User: What surface does this minibinder cover on its target, a DUF7344 domain-containing protein?

Target: MVGTSTEFSTVLELCQDRHRRIVLAALAGEERSLTVRDLEHTIVKYNHHAPPEAVSEDESTRIRISLHHVHLPKLADLSLVDYDRERGLVEPTSRFDRLQPQLSAIIDADPGLDAPLVL

Starting binder: SREETEQAALRLYVTIDNGNPAGSERAMSQLTTDELYEFVEDMKELVSPAMAEKAERVVNDYLARQ

This is the structural model for those sequences.
Amino acid sequence: MVGTSTEFSTVLELCQDRHRRIVLAALAGEERSLTVRDLEHTIVKYNHHAPPEAVSEDESTRIRISLHHVHLPKLADLSLVDYDRERGLVEPTSRFDRLQPQLSAIIDADPGLDAPLVL
Amino acid sequence: SREETEQAALRLYVTIDNGNPAGSERAMSQLTTDELYEFVEDMKELVSPAMAEKAERVVNDYLARQ
């Protein structure tokens, strides 16, 4: 096994979803809390390659639902973010910060992403 | 180092998933033959069968050109 750490397996699992890679890059590029809306706009920008207004309301809703119900709960369960569902706030934790070297490798390898991301 | 090896393996996975051959070549050049075979075994255990098969093909093609 190339990776012998729990952190390798964790990061590999997280990076298998393209929307989740964008979320990880946004959090790595911004050293403060982000809103779910910030994350949605970042996904639209980097996955759809279009201005935010070019994406339908239905697609925006699907992205928001996946953030609230799939991606952010998964990151919170792994103690990588503090996710305030009612306020729609997401803040990286100290564990997230320790994963920065692995996250940088993922971000640098994905041509659709630049690190850090600031919108 | 182990950290560098793990980082190269993560880069390799992402470049394969995105279809970025130049990125895959760079990542594989940072891994030994033994590490490349271990990477393929890791993919078989940790990612989808389709992705693992693609990863194996990419690694085998690279090693054949060395």

Expert: It covers a largely hydrophobic, helical patch that includes target Phe8, Val11, Leu12, Cys15, Pro101, Ala105, Ile106 and Ala109. Around it lie the target's N-terminal loop and its polar Gln16, Arg18, Arg21, Gln102 and Asp110. The binder meets this surface with helices 1 and 3. All structures and outcomes here are computed predictions about the interface, not measurements.

User: Binder Val47, in helix 3, rests against target Leu12 and Gln16. Which way does affinity move with V47A?

Expert: Sharply downward, by prediction. The mutant cannot be placed reliably on the target. Alanine lacks valine's two methyl groups, so it probably leaves a gap beside target Leu12. The starting sequence remains the working design.

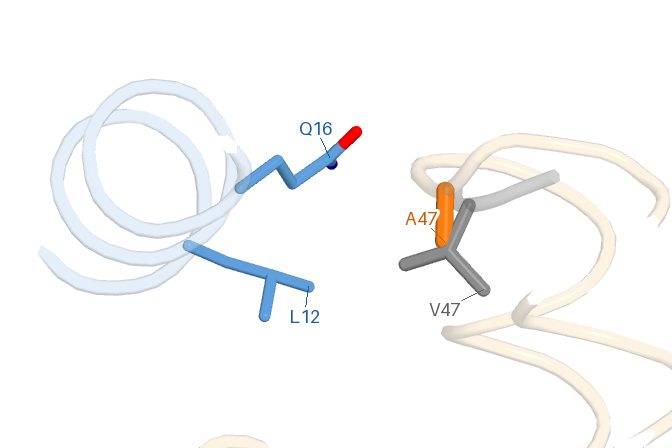
V47A beside target Leu12 and Gln16, with the old side chain gray, the new one orange and target residues blue. Here and below, any dashes link polar atoms that lie close in one sampled model; some don't hold up in repeat predictions, and the text doesn't count them.

User: Binder Thr15, in helix 1, only grazes target Ala109. Is the binder improved by T15A?

Expert: It appears so: predicted binding is better, and T15A enters the working design. Ala15 makes no consistent contact with the target, so contacts do not explain the gain. Alanine favours a helix more than β-branched threonine does, which may steady helix 1.

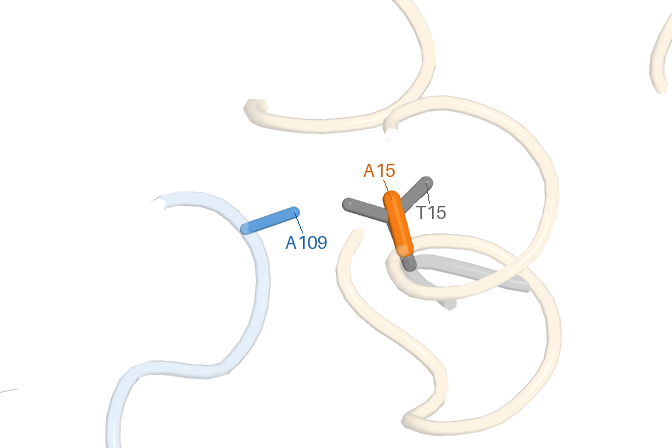
T15A shown with target Ala109.

User: Binder Arg2, at the start of helix 1, lightly brushes target Thr4 and Ser5. Suppose R2W were present. Would this be a poorer binder?

Expert: Yes, a far poorer one is predicted, so Arg2 stays. Trp2 just skims target Ser5, and binder Gln7 loses its contact with target Pro101. The bulky ring may shift how this end of the helix sits, though the contact changes are small for such a loss.

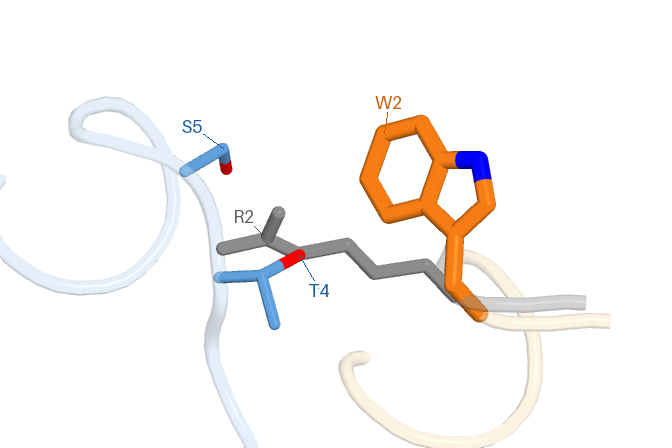
R2W shown with target Thr4 and Ser5.

User: Binder Tyr13, midway along helix 1, lies against target Leu12, Cys15 and Gln16. Does Y13S favour binding or disfavour it?

Expert: It strongly disfavours it in the prediction, and Tyr13 is kept. No dependable bound arrangement emerges. Serine retains a hydroxyl but is presumably much too short to cover the surface under the aromatic ring.

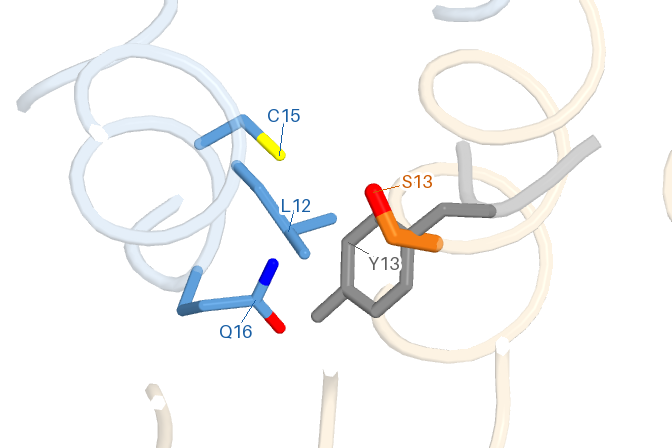
Y13S beside target Leu12, Cys15 and Gln16.

User: Back at binder Arg2, with its faint contact to target Thr4 and Ser5, is the R2N mutant worth pursuing?

Expert: No, it is expected to bind much worse. Asn2 only grazes target Val2, and the contacts do not account for the drop. Since a large aromatic and a small polar replacement both fare badly, bulk alone cannot be the cause. Arginine's positive charge may matter, either within the binder or towards this acidic target.

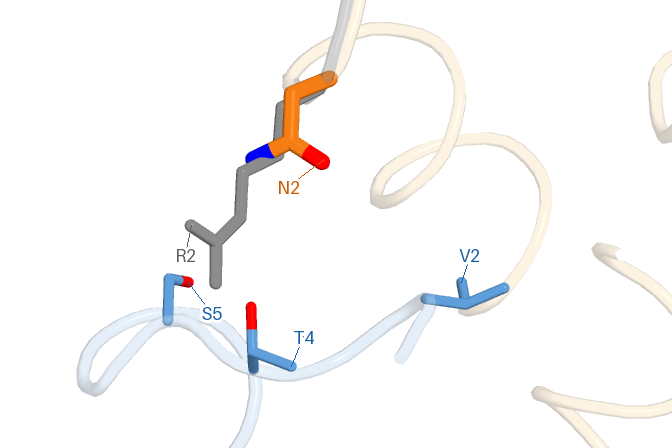
R2N shown with target Val2, Thr4 and Ser5.

User: In the working design carrying T15A, binder Val47 still meets target Leu12 and Gln16. Say what V47A does to the interaction in this background.

Expert: It greatly loosens the predicted interaction, again leaving the binder's placement uncertain. Whatever T15A contributes, it does not seem to compensate for the smaller side chain in helix 3. Val47 stays.

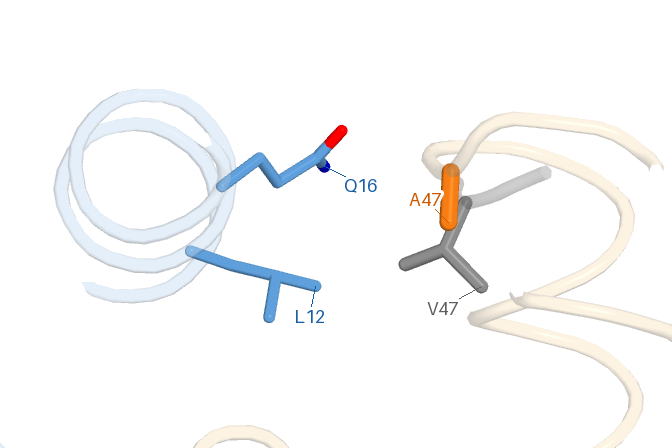
V47A beside target Leu12 and Gln16.

User: Binder Asn18, in helix 1, hydrogen-bonds to target Arg21 and Asp110. Where does affinity go with N18R?

Expert: Predicted affinity falls steeply, so Asn18 is retained. The mutant has no trustworthy bound structure. Asparagine's compact amide can both accept and donate hydrogen bonds, which suits these oppositely charged partners. Arginine is probably too long, and may also repel target Arg21.

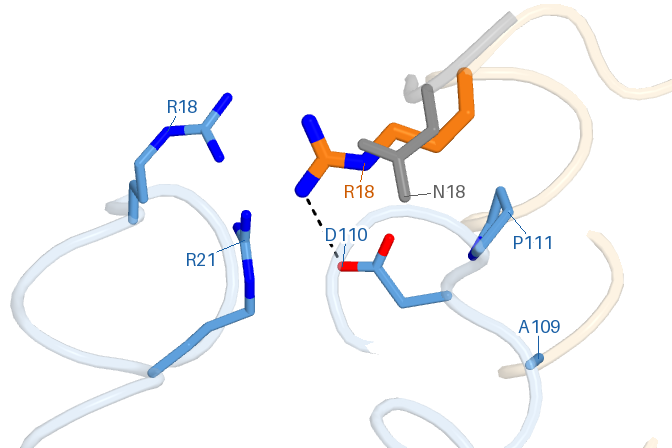
N18R among target Arg18, Arg21, Ala109, Asp110 and Pro111.

User: Binder Leu10, in helix 1, nestles among target Phe8, Val11, Leu12 and Gln102. Does L10F improve the binder?

Expert: It appears not; computed binding worsens greatly, and Leu10 stays. It becomes unclear how the binder would sit on the target. Both residues are hydrophobic, so shape is the likely problem: a larger, rigid ring may not fit the space that leucine fills.

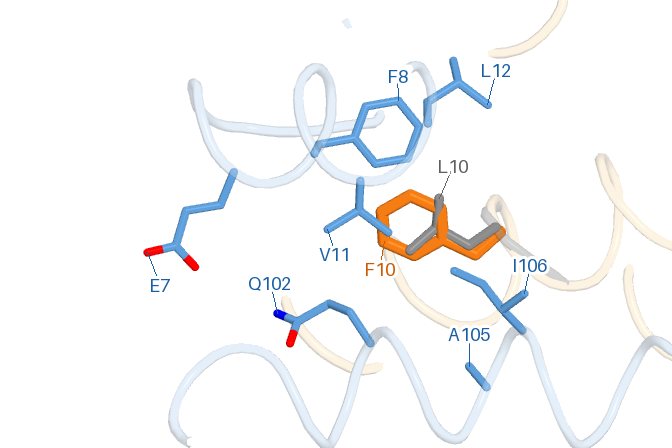
L10F with surrounding target residues, including Phe8, Val11, Leu12 and Gln102.

User: Binder Gln7, in helix 1, leans on target Pro101 and Ala105. With Q7L, would the binder become poorer?

Expert: No, it is predicted to be better, and Q7L joins T15A in the working design. Leu7 sits against target Pro101 and Gln102. Further along, binder Val14 gains contacts with target Cys15 and Arg21, and binder Asn20 hydrogen-bonds to the backbone of target Ala109. Leucine probably suits the nonpolar proline ring, and may help the whole helix settle.

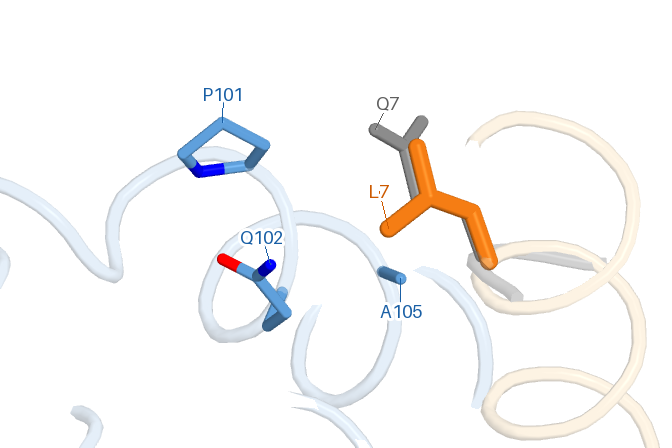
Q7L beside target Pro101, Gln102 and Ala105.

User: With binder Leu7 now against target Pro101 and Gln102, is binding favoured or disfavoured by L7A?

Expert: Heavily disfavoured, according to the prediction. Ala7 merely brushes target Ala105. Binder Glu6 also loses its contact with target Gly3 and its hydrogen bonds to the backbone of target Thr4 and Ser5. A methyl group seems too short to hold this part of the helix in place, so Leu7 stays.

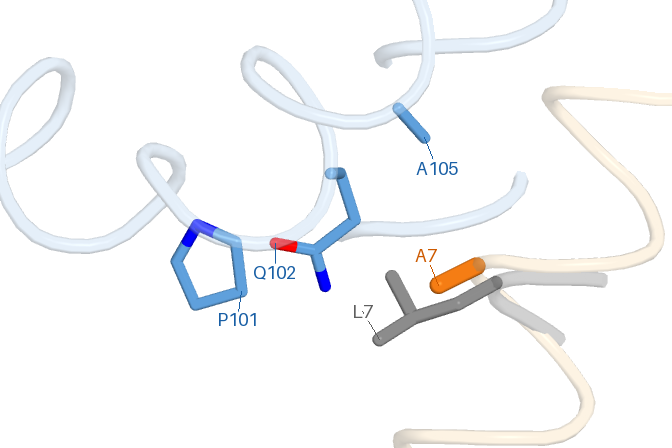
L7A shown with target Pro101, Gln102 and Ala105.

User: Is L7E worth pursuing, replacing that same leucine at target Pro101 and Gln102?

Expert: No, its modelled binding is far worse, and the working design is unchanged. Glu7 rests on target Ala105 instead. Binder Val14 parts from target Cys15, while binder Asn20 loses its hydrogen bond to target Ala109 and its contact with target Pro111. Length alone is apparently insufficient, perhaps because a carboxylate is costly to shield from water on this mostly nonpolar patch.

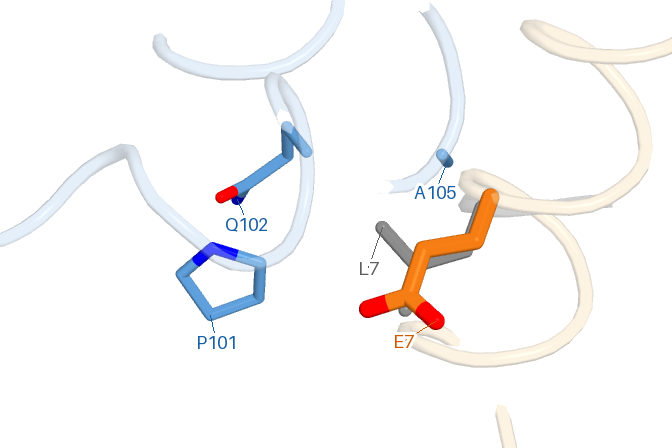
L7E next to target Pro101, Gln102 and Ala105.

User: Binder Asp17, in helix 1, forms a salt bridge with target Arg21. What does D17Q do to the interaction?

Expert: It is predicted to loosen it severely, so Asp17 is kept. No convincing complex is found. Glutamine can still hydrogen-bond, but it is neutral and longer, which suggests that aspartate's charge, its reach or both matter here.

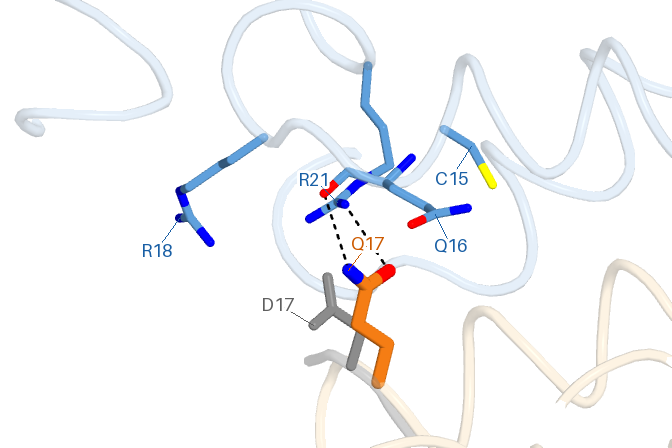
D17Q near target Cys15, Gln16, Arg18 and Arg21.

User: Binder Arg11, in helix 1, lies along target Ala105 and Ala109. In which direction does R11Y move affinity?

Expert: Nowhere much; predicted affinity stays put, and the working design keeps Arg11. Tyr11 covers the same alanines and adds target Asp108, while binder Asn18 gains packing against target Asp110. Either arginine's hydrocarbon stem or a ring can apparently cover this spot, and added contacts need not mean a better design.

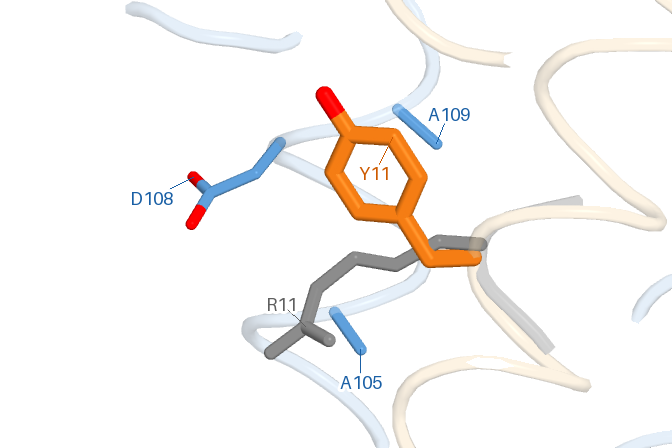
R11Y beside target Ala105, Asp108 and Ala109.

User: Binder Ala9, in helix 1, touches target Phe8. Is the binder improved by A9F?

Expert: It appears so; modelled binding is better, and A9F is carried forward to give T15A+Q7L+A9F. Phe9 still contacts target Phe8. Binder Glu6 loses its contact with target Gly3 and its hydrogen bond to the target Thr4 backbone, and binder Val14 leaves target Cys15. Pairing the aromatic rings plausibly buries enough nonpolar surface to outweigh those losses.

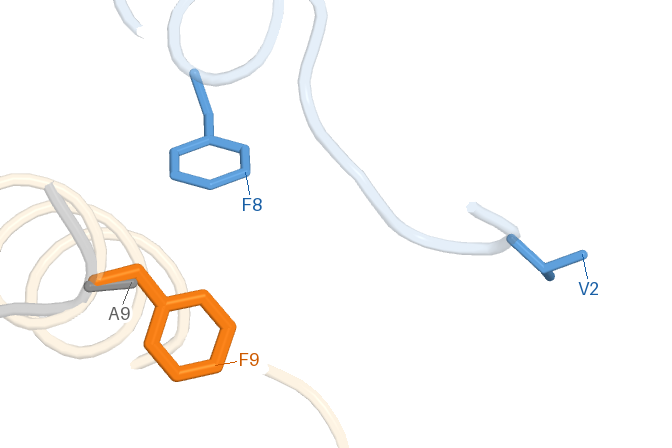
A9F shown with target Val2 and Phe8.

User: Binder Leu7 still sits on target Pro101 and Gln102. Suppose L7H were present. Would binding be poorer?

Expert: No, it is expected to be about as good as before, and Leu7 remains. His7 keeps both partners and adds target Ala105. Binder Asp17 gains a salt bridge and a backbone hydrogen bond with target Arg18, while binder Val14 loses touch with target Asp110. Histidine and leucine both span target Pro101 and Gln102, which glutamine, alanine and glutamate do not, so that coverage may be what counts.

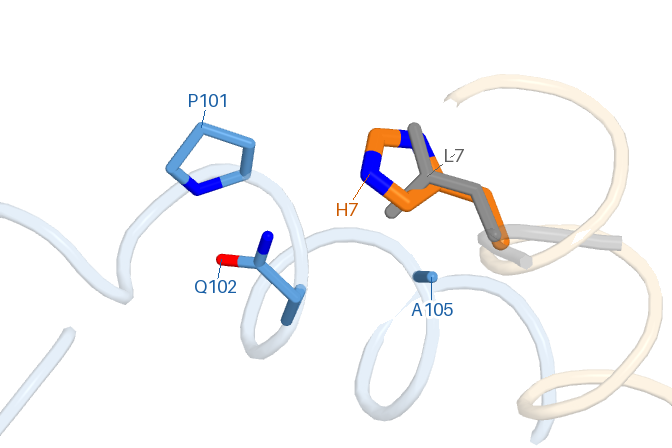
L7H beside target Pro101, Gln102 and Ala105.

User: Binder Glu6, in helix 1, hydrogen-bonds to the side chain and backbone of target Ser5 and lies against that serine and target Phe8. Does E6D favour binding or disfavour it?

Expert: It disfavours predicted binding, so Glu6 stays. Asp6 keeps only the contact with target Phe8, although binder Asp17 gains a backbone hydrogen bond with target Arg18. Aspartate has the same charge but is one methylene shorter, probably too short to reach target Ser5.

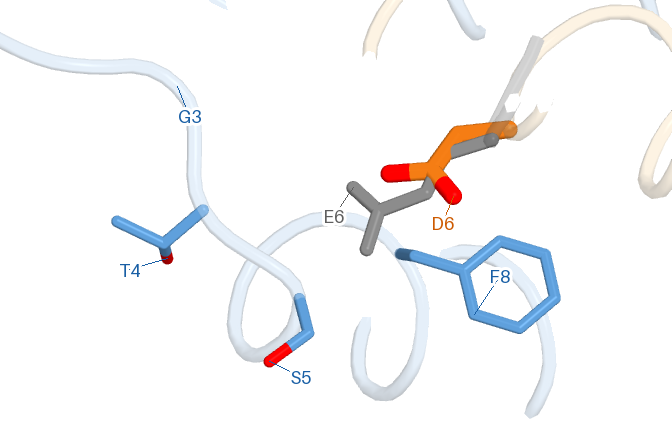
E6D near target Gly3, Thr4, Ser5 and Phe8.

User: Which design is best overall?

Expert: The one carrying Q7L+A9F+T15A. It is predicted to bind far better than the starting design, and its interface is modelled with confidence.

Its sequence: SREETELAFLRLYVAIDNGNPAGSERAMSQLTTDELYEFVEDMKELVSPAMAEKAERVVNDYLARQ

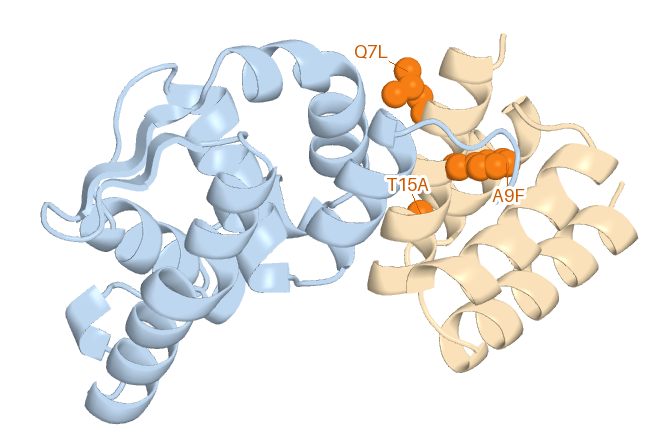
The whole final complex, with the target pale blue, the binder pale orange and the side chains of Q7L+A9F+T15A as orange spheres.

User: So what does this target want from a binder?

Expert: The predictions favour a well-fitted hydrophobic face on helix 1. Binder Leu10 and Tyr13 cover the area around target Leu12, supported by Val47 from helix 3. Binder Val14, Met43 and Leu46 also line the interface, though no substitution tests them. Binder position 9 benefits from an aromatic ring against target Phe8, and position 7 from a sizeable, largely uncharged side chain, leucine or histidine, spanning target Pro101 and Gln102.

At the edges, they favour polar groups of suitable length and charge: binder Glu6 for target Ser5, binder Asp17 for target Arg21, and binder Asn18 for target Arg21 and Asp110. Binder position 11 accepts arginine or tyrosine, while alanine at 15 and arginine at 2 are preferred for reasons the contacts leave open.

They argue against shrinking binder positions 6, 7, 13 or 47, putting phenylalanine at 10 or arginine at 18, placing an acid at 7, or removing the acid at 17.